# Tracing side-chain changes in a minibinder for a YigZ family protein

The target was a YigZ family protein from Mycoplasmatota.

Target sequence: MNYIAYDEYIEKKSKFIGLKYIIKSKDNVEYIIKKLWEEHKKARHIVYAYIIGNEQNYTGSYNEDREPNGTAAKPMYNLLLKKKMFNTLVVVVRYFGGTKLGAGKLLRAYIKAYKSFI

Starting binder sequence: EPTEPSTGEQALAQLRRARGGSPISVGIGFWYAAQVGGVSREELRALAEASLNDPRPDVRNIARRQLRYLAQ

The predicted pose of the binder on its target:
Amino acid sequence: MNYIAYDEYIEKKSKFIGLKYIIKSKDNVEYIIKKLWEEHKKARHIVYAYIIGNEQNYTGSYNEDREPNGTAAKPMYNLLLKKKMFNTLVVVVRYFGGTKLGAGKLLRAYIKAYKSFI
Amino acid sequence: EPTEPSTGEQALAQLRRARGGSPISVGIGFWYAAQVGGVSREELRALAEASLNDPRPDVRNIARRQLRYLAQ
Repeated sequence: MNYIAYDEYIEKKSKFIGLKYIIKSKDNVEYIIKKLWEEHKKARHIVYAYIIGNEQNYTGSYNEDREPNGTAAKPMYNLLLKKKMFNTLVVVVRYFGGTKLGAGKLLRAYIKAYKSFI
Repeated sequence: EPTEPSTGEQALAQLRRARGGSPISVGIGFWYAAQVGGVSREELRALAEASLNDPRPDVRNIARRQLRYLAQ
């Protein structure tokens, strides 16, 4: 499956790659994440959030992939819900550049990787 | 897929190869080449400028972003 939107951001040598997909099911999410890990074996994190269905009947989840809770995937998930972006998966692939970011800057770096298409 | 290079020569070789692959690989190739040492700013600029003519919009955007980074 191919993404329909792409963006990236670099902060303190870390690279954040934002991707958006249209999905129909959790099987699509599992397949996409598996393929991203196969392609990006050196990524430090692949975080994601999705919702499936419609306003009356939806399901969704998010995965911080070992980032601190609330720094990456949870904000993405909350935005998907707020904007009613059903049948959508958003992913950020992070490569670590050797310098740790503080919690606030880490959150803003993730946001900069997807704000253009959420 | 580009991996962490040991030398500037390795970084440039894999970046040139990555330009035939996905836009994500192109972006990672530039990212590694900018970090490894032994790759001049002029070499990176030339490859980014060459990528401004890529038929894929995502690659052209990556090239413009790389040129912005190099202007800083």

All structures and outcomes here were computed predictions, not experimental measurements.

## 1. G27W and W31K

Both changes fell in the binder's second helix, where G27 grazed target E8 and K15. Binder W31 lay against target I10, K13, K15, Y95 and F96 and hydrogen-bonded to the K13 backbone.

With G27W and W31K, the modelled complex seemed more loosely bound, and the start remained the working design. The variant could not be placed reliably. Crowding at 27, loss of the ring at 31, or both may have been responsible.

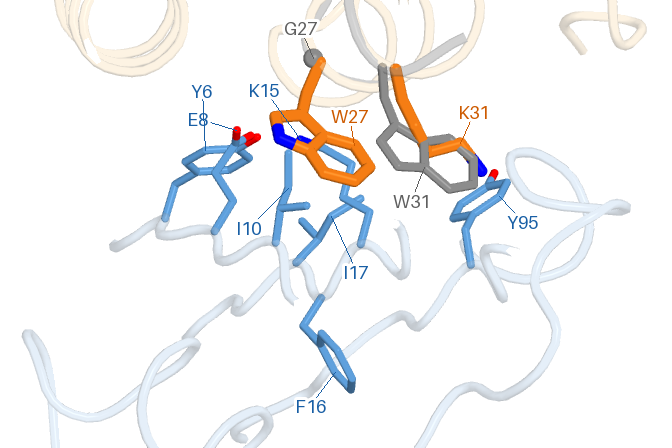
G27W and W31K overlaid on the earlier pose near target E8, K15 and Y95, with old side chains gray, new ones orange and target residues blue. Dashes in these pictures mark polar contacts in a single prediction; the description keeps to bonds found in a majority of the models.

## 2. E1D and S22T

These changes altered two binder loop residues near target E39: E1 brought a like charge close to it, and S22 brushed it.

Binding was expected to stay level with the working design, and neither change was kept. Binder T22 hydrogen-bonded to target E39, while D1 scarcely reached target E39 and K41. Such a bond may add little when it must compete with water.

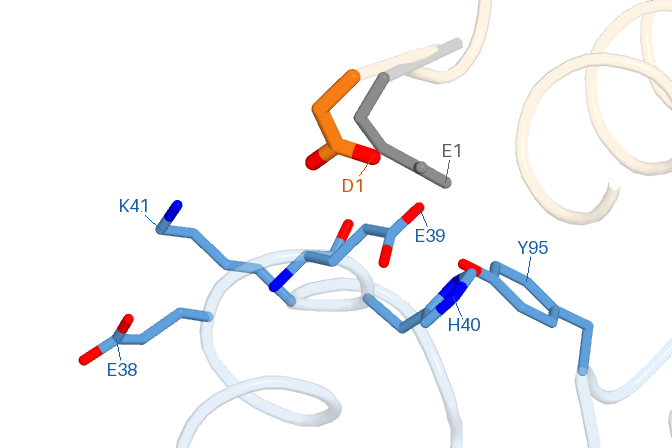
E1D beside target E39, H40 and K41.

## 3. R65T

In the binder's fourth helix, R65 formed a salt bridge with target D7, rested on target E8 and hydrogen-bonded to its backbone.

The R65T binder was predicted to perform like the working design, so arginine stayed. Threonine met target E8 and I10. Binder N61, I62 and Q35 picked up contacts with target D7, E8 and K13 respectively, although W31 left target I10. These adjustments may have offset the lost salt bridge.

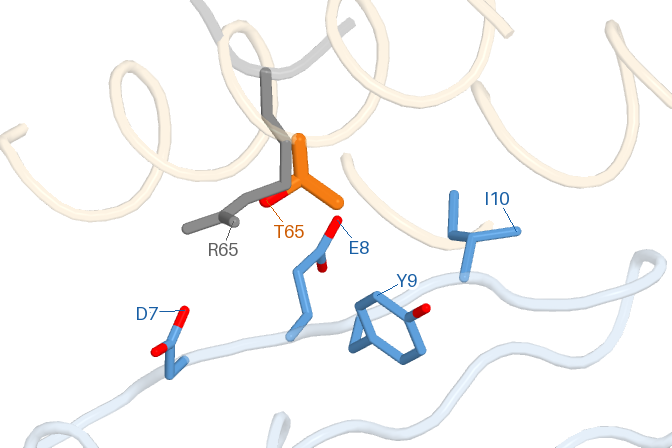
R65T beside target D7, E8 and I10.

## 4. Q35E

Binder Q35, in the second helix, made only glancing contact with target K13 and G97.

Predicted binding diminished in the Q35E mutant, which was discarded. No dependable pose emerged. An acid near a lysine might have seemed attractive, and the contacts did not explain the loss.

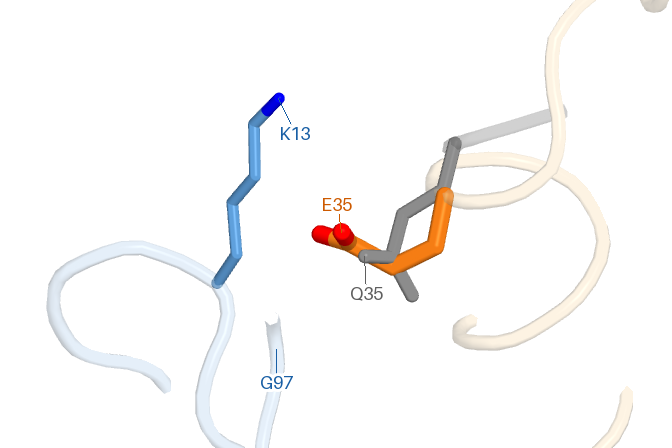
Q35E near target K13 and G97.

## 5. W31Y

This change put a smaller aromatic ring in place of binder W31, which spanned target I10, K13, K15, Y95 and F96.

The W31Y variant was predicted to bind worse, and tryptophan was retained. The model found no convincing placement. Tyrosine probably could not reproduce both the broad surface of the indole ring and its hydrogen bond to the target K13 backbone.

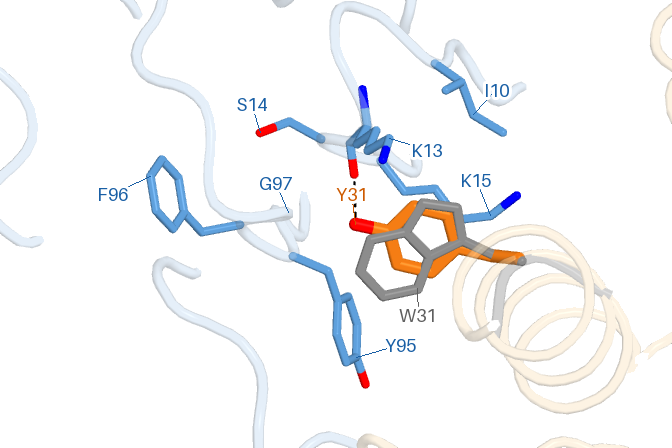
W31Y among target I10, K13, K15, Y95 and F96.

## 6. G27S

Binder G27, with no side chain, had only skimmed target E8 and K15.

The computed outcome of G27S was a gain in binding, and this variant became the working design. Serine hydrogen-bonded to Y6, E8 and K15 on the target's strands. A hydroxyl can both donate and accept hydrogen bonds, which likely suited this polar patch while demanding little room.

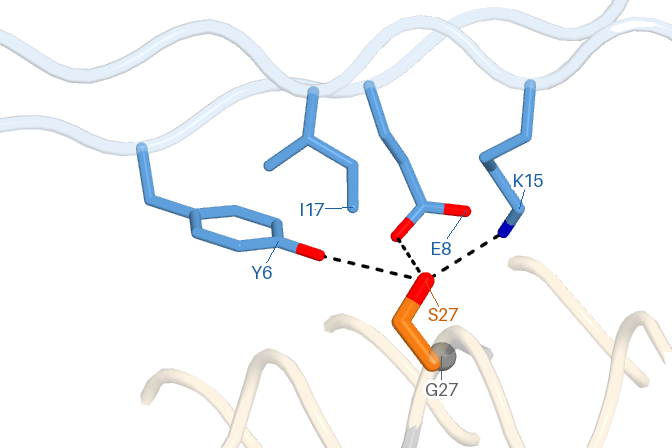
G27S beside target Y6, E8 and K15.

## 7. S27Y and Q35H

In the second helix, binder S27 bonded to target Y6, E8 and K15, while Q35 lightly touched target K13 and G97.

With S27Y and Q35H, the predicted complex seemed far more loosely bound, and both were dropped. Its arrangement was uncertain. Tyrosine may have been too bulky for the serine's space, though the histidine's effect could not be separated.

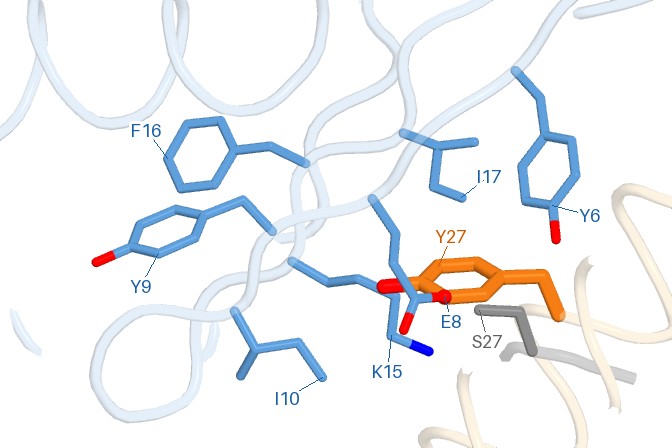
S27Y near target Y6, E8, K15 and I17.

## 8. I24M and W31R

Binder I24, also in the second helix, nestled against target Y6, I17, L19 and H40. Binder W31 covered target K13, K15, Y95 and F96 and bonded to the K13 backbone.

Once both changes were made, binding was expected to decrease, so the working design stood. Methionine reached target L19, L36 and H40 but missed Y6 and I17. Arginine kept target K15 and Y95 and bonded to the F96 backbone instead. Binder S27 lost its bond to target Y6, while I62 gained contact with target E8. A flexible chain may have fitted less snugly at either changed position.

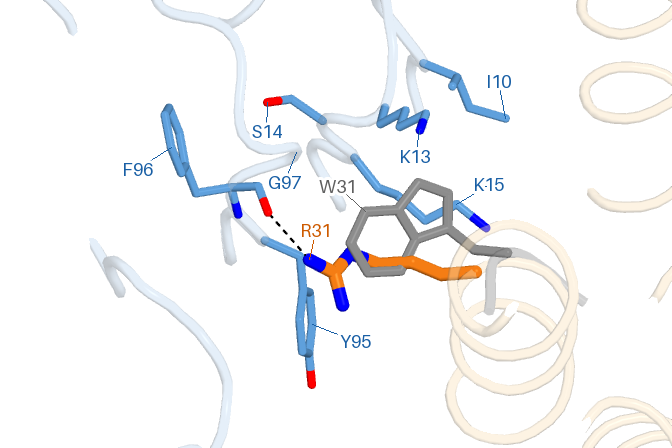
W31R among target K13, K15, Y95 and F96.

## 9. E1D and I28V

In the working design, binder E1 now leaned on target E39 and hydrogen-bonded to target Y95. Binder I28, in the second helix, contacted target I17 and Y95.

This variant outperformed the working design in the predictions and replaced it. Aspartate stayed against target E39 and bonded to the K41 backbone, while valine retained only target Y95. Binder W31 extended onto target S14 and G97, though I24 left target Y6. The smaller valine perhaps let the helix settle differently. E1D had brought no gain alongside S22T, but neither change was tested alone.

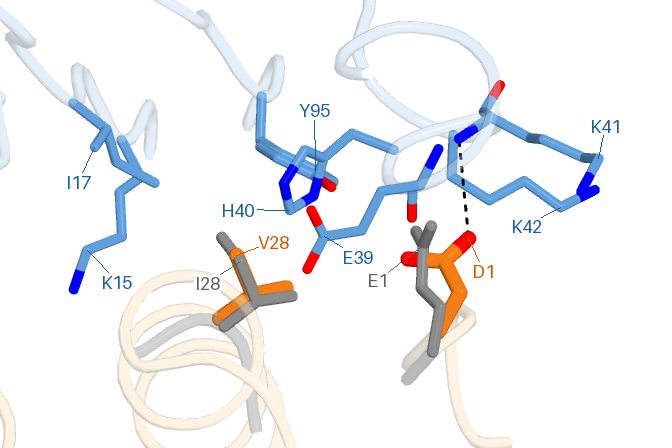
E1D and I28V with target I17, E39, K41 and Y95.

## 10. G21R and Y69R

Binder G21 sat in a loop without lasting target contact, and Y69, in the fourth helix, rested on target I10.

Predicted binding was preserved in the double mutant, which was not carried forward. Binder R21 formed a salt bridge with target E39. Binder R69 formed one with target E8 and kept I10, but approached the like charge of target K15. Elsewhere, binder S25 and Y32 gained contacts, while T3 and W31 lost some. Repulsion and the cost of stripping water from charges may have cancelled any benefit.

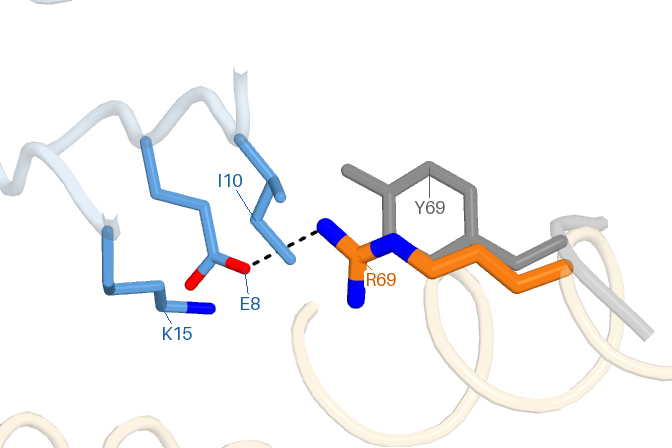
Y69R near target E8, I10 and K15.

## 11. S40D and Y69R

Here the replacement of binder Y69, which lay on target I10, was paired with a change at S40, a binder loop residue with no consistent target partner.

The variant was predicted to bind better and became the working design. Binder R69 still lay on target I10, and D40 made no regular contact. The contacts did not explain the gain, and neither change could be credited alone.

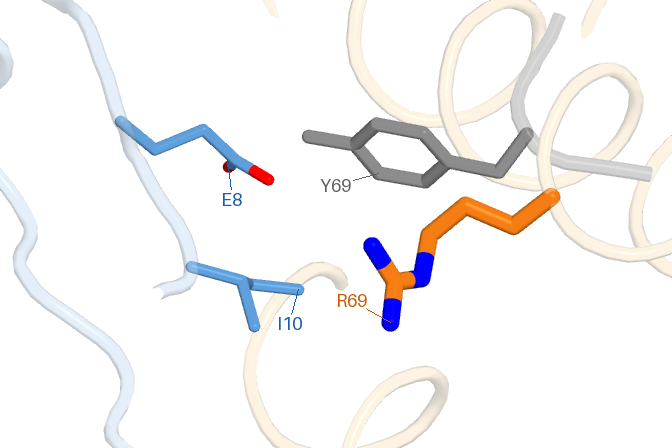
Y69R beside target E8 and I10.

## 12. P57I

Binder P57, in the fourth helix, had no persistent contact with the target.

The outcome of P57I was a predicted gain in binding, and the change joined the working design. Isoleucine made no lasting contact either. The effect was presumably indirect, perhaps through the shape of the helix carrying binder D58 and I62.

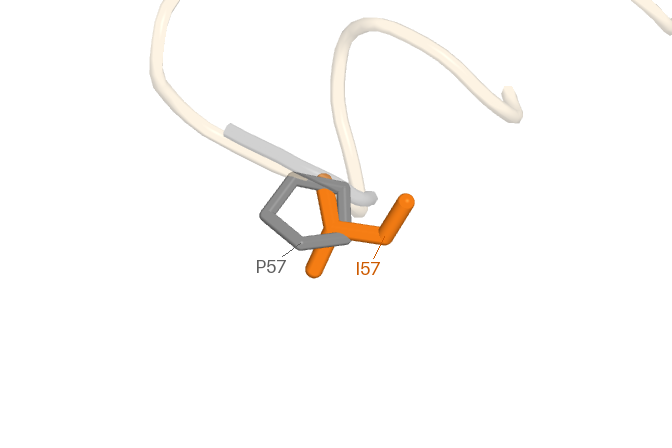
P57I, with no target residue near enough to be drawn.

## 13. S27R and V28I

Binder S27 hydrogen-bonded to target E8 and K15, and its neighbor V28 touched target Y95.

With S27R and V28I, the modelled complex seemed much more loosely bound, and neither was kept. No trustworthy pose was found. Since earlier designs had accommodated isoleucine at 28, arginine was the likelier cause, through its bulk or its charge near target K15.

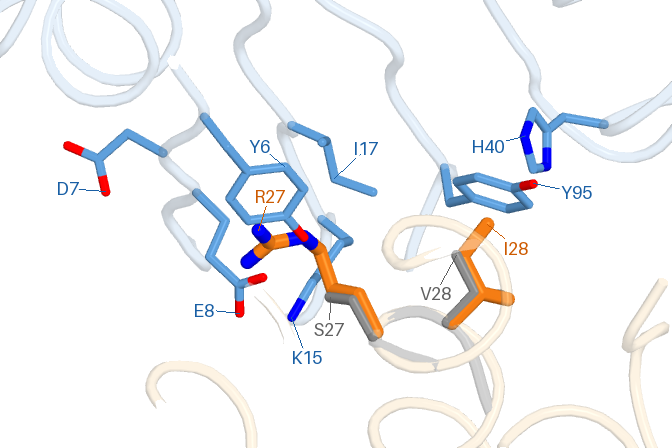
S27R and V28I overlaid on the earlier pose near target E8, K15, I17 and Y95.

## 14. I24H and S27D

Binder I24 sat against target I17, L19 and H40, while S27 linked target E8 and K15.

For this variant, binding was expected to fall far below that of the working design, which was retained. The binder adopted a different pose. Its H24 contacted target K20, M85 and T88, and its D27 formed a salt bridge with target K20. A polar ring on a largely hydrophobic patch, or an acid beside target E8, could have disfavored the original site.

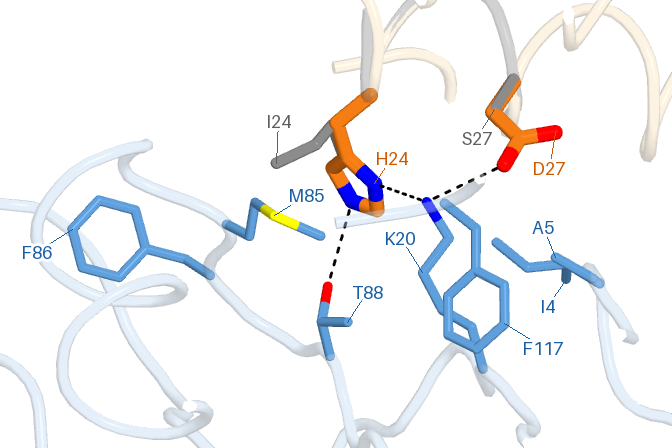
I24H and S27D near target K20, M85 and T88, with the old binder overlaid on the new pose.

## 15. D58E

In the fourth helix, binder D58 hydrogen-bonded to target Y3 and lay against target Y3 and Y6.

The D58E binder was predicted to underperform the working design, so aspartate stayed. Glutamate made the same contacts, leaving the loss unexplained, although a longer, more flexible chain may cost more to hold in place.

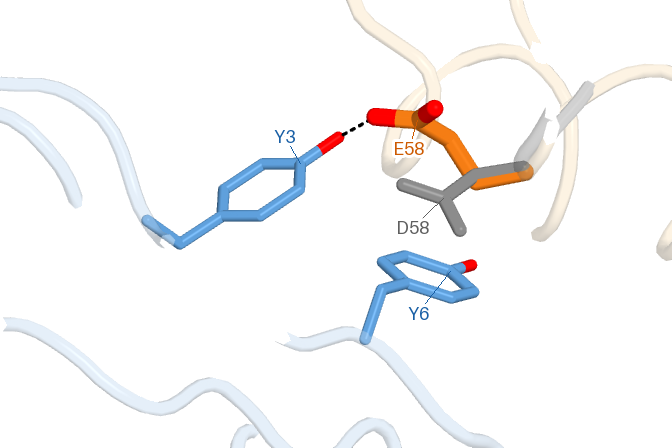
D58E beside target Y3 and Y6.

## 16. I62L

Binder I62, a turn further along that helix, pressed against target Y6.

Predicted binding was greatly diminished in the I62L mutant, which was set aside. Leucine only brushed target Y6 and E8. Binder T3 lost target K42 and W31 lost target I10, though Y32 gained target Y95. Moving the side chain's branch point apparently spoiled a close fit, with effects across the interface.

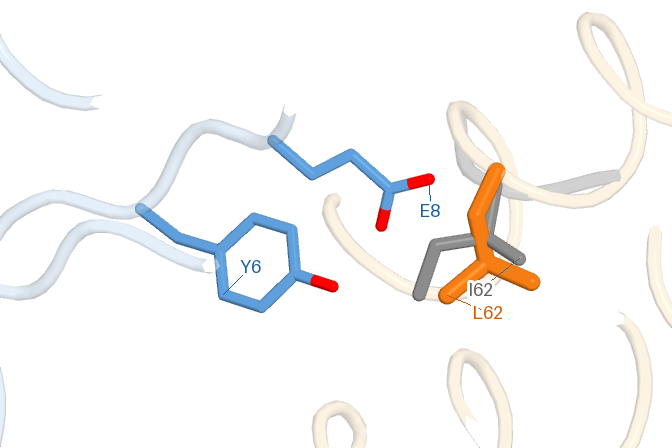
I62L beside target Y6 and E8.

## The resulting design

The best design carried E1D, G27S, I28V, S40D, P57I and Y69R. It was predicted to bind far better than the start, with a confidently modelled interface.

Final binder sequence: DPTEPSTGEQALAQLRRARGGSPISVSVGFWYAAQVGGVDREELRALAEASLNDPRIDVRNIARRQLRRLAQ

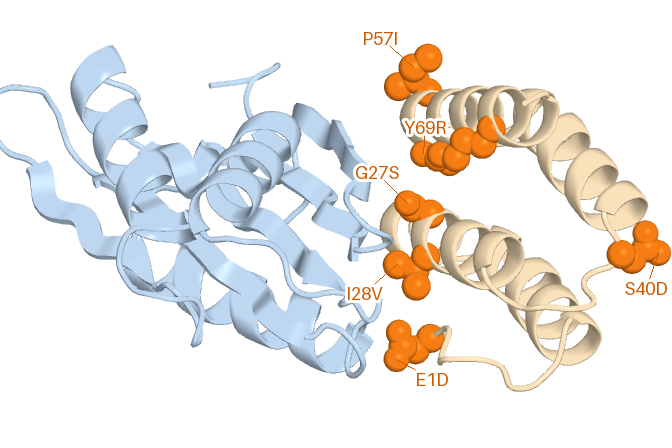
The final complex, with the target pale blue, the binder pale orange and side chains that differ from the start as orange spheres.

## What this target wants from a binder

On the binder's second helix, the predictions favored tryptophan at 31, spread across target I10, K13 to K15 and Y95 to G97. They favored a small hydroxyl at 27, bonding to target E8 and K15. Compact hydrophobic residues completed this face, with isoleucine at 24 against target I17, L19 and H40 and valine at 28 against target Y95, though neither position was varied alone.

On the fourth helix, they favored aspartate at 58 and isoleucine at 62 against the target's Y3 and Y6 patch, where even conservative changes lowered predicted binding. Binder position 65 accepted arginine or threonine, and either tyrosine or arginine at 69 could rest on target I10. Isoleucine was preferred to proline at 57 despite having no regular target partner.

The predictions argued against replacing binder W31, introducing an acid at 35, or placing bulky or charged residues at 27, though the last was seen only in paired changes. Overall, they appeared to reward close fit more reliably than extra salt bridges.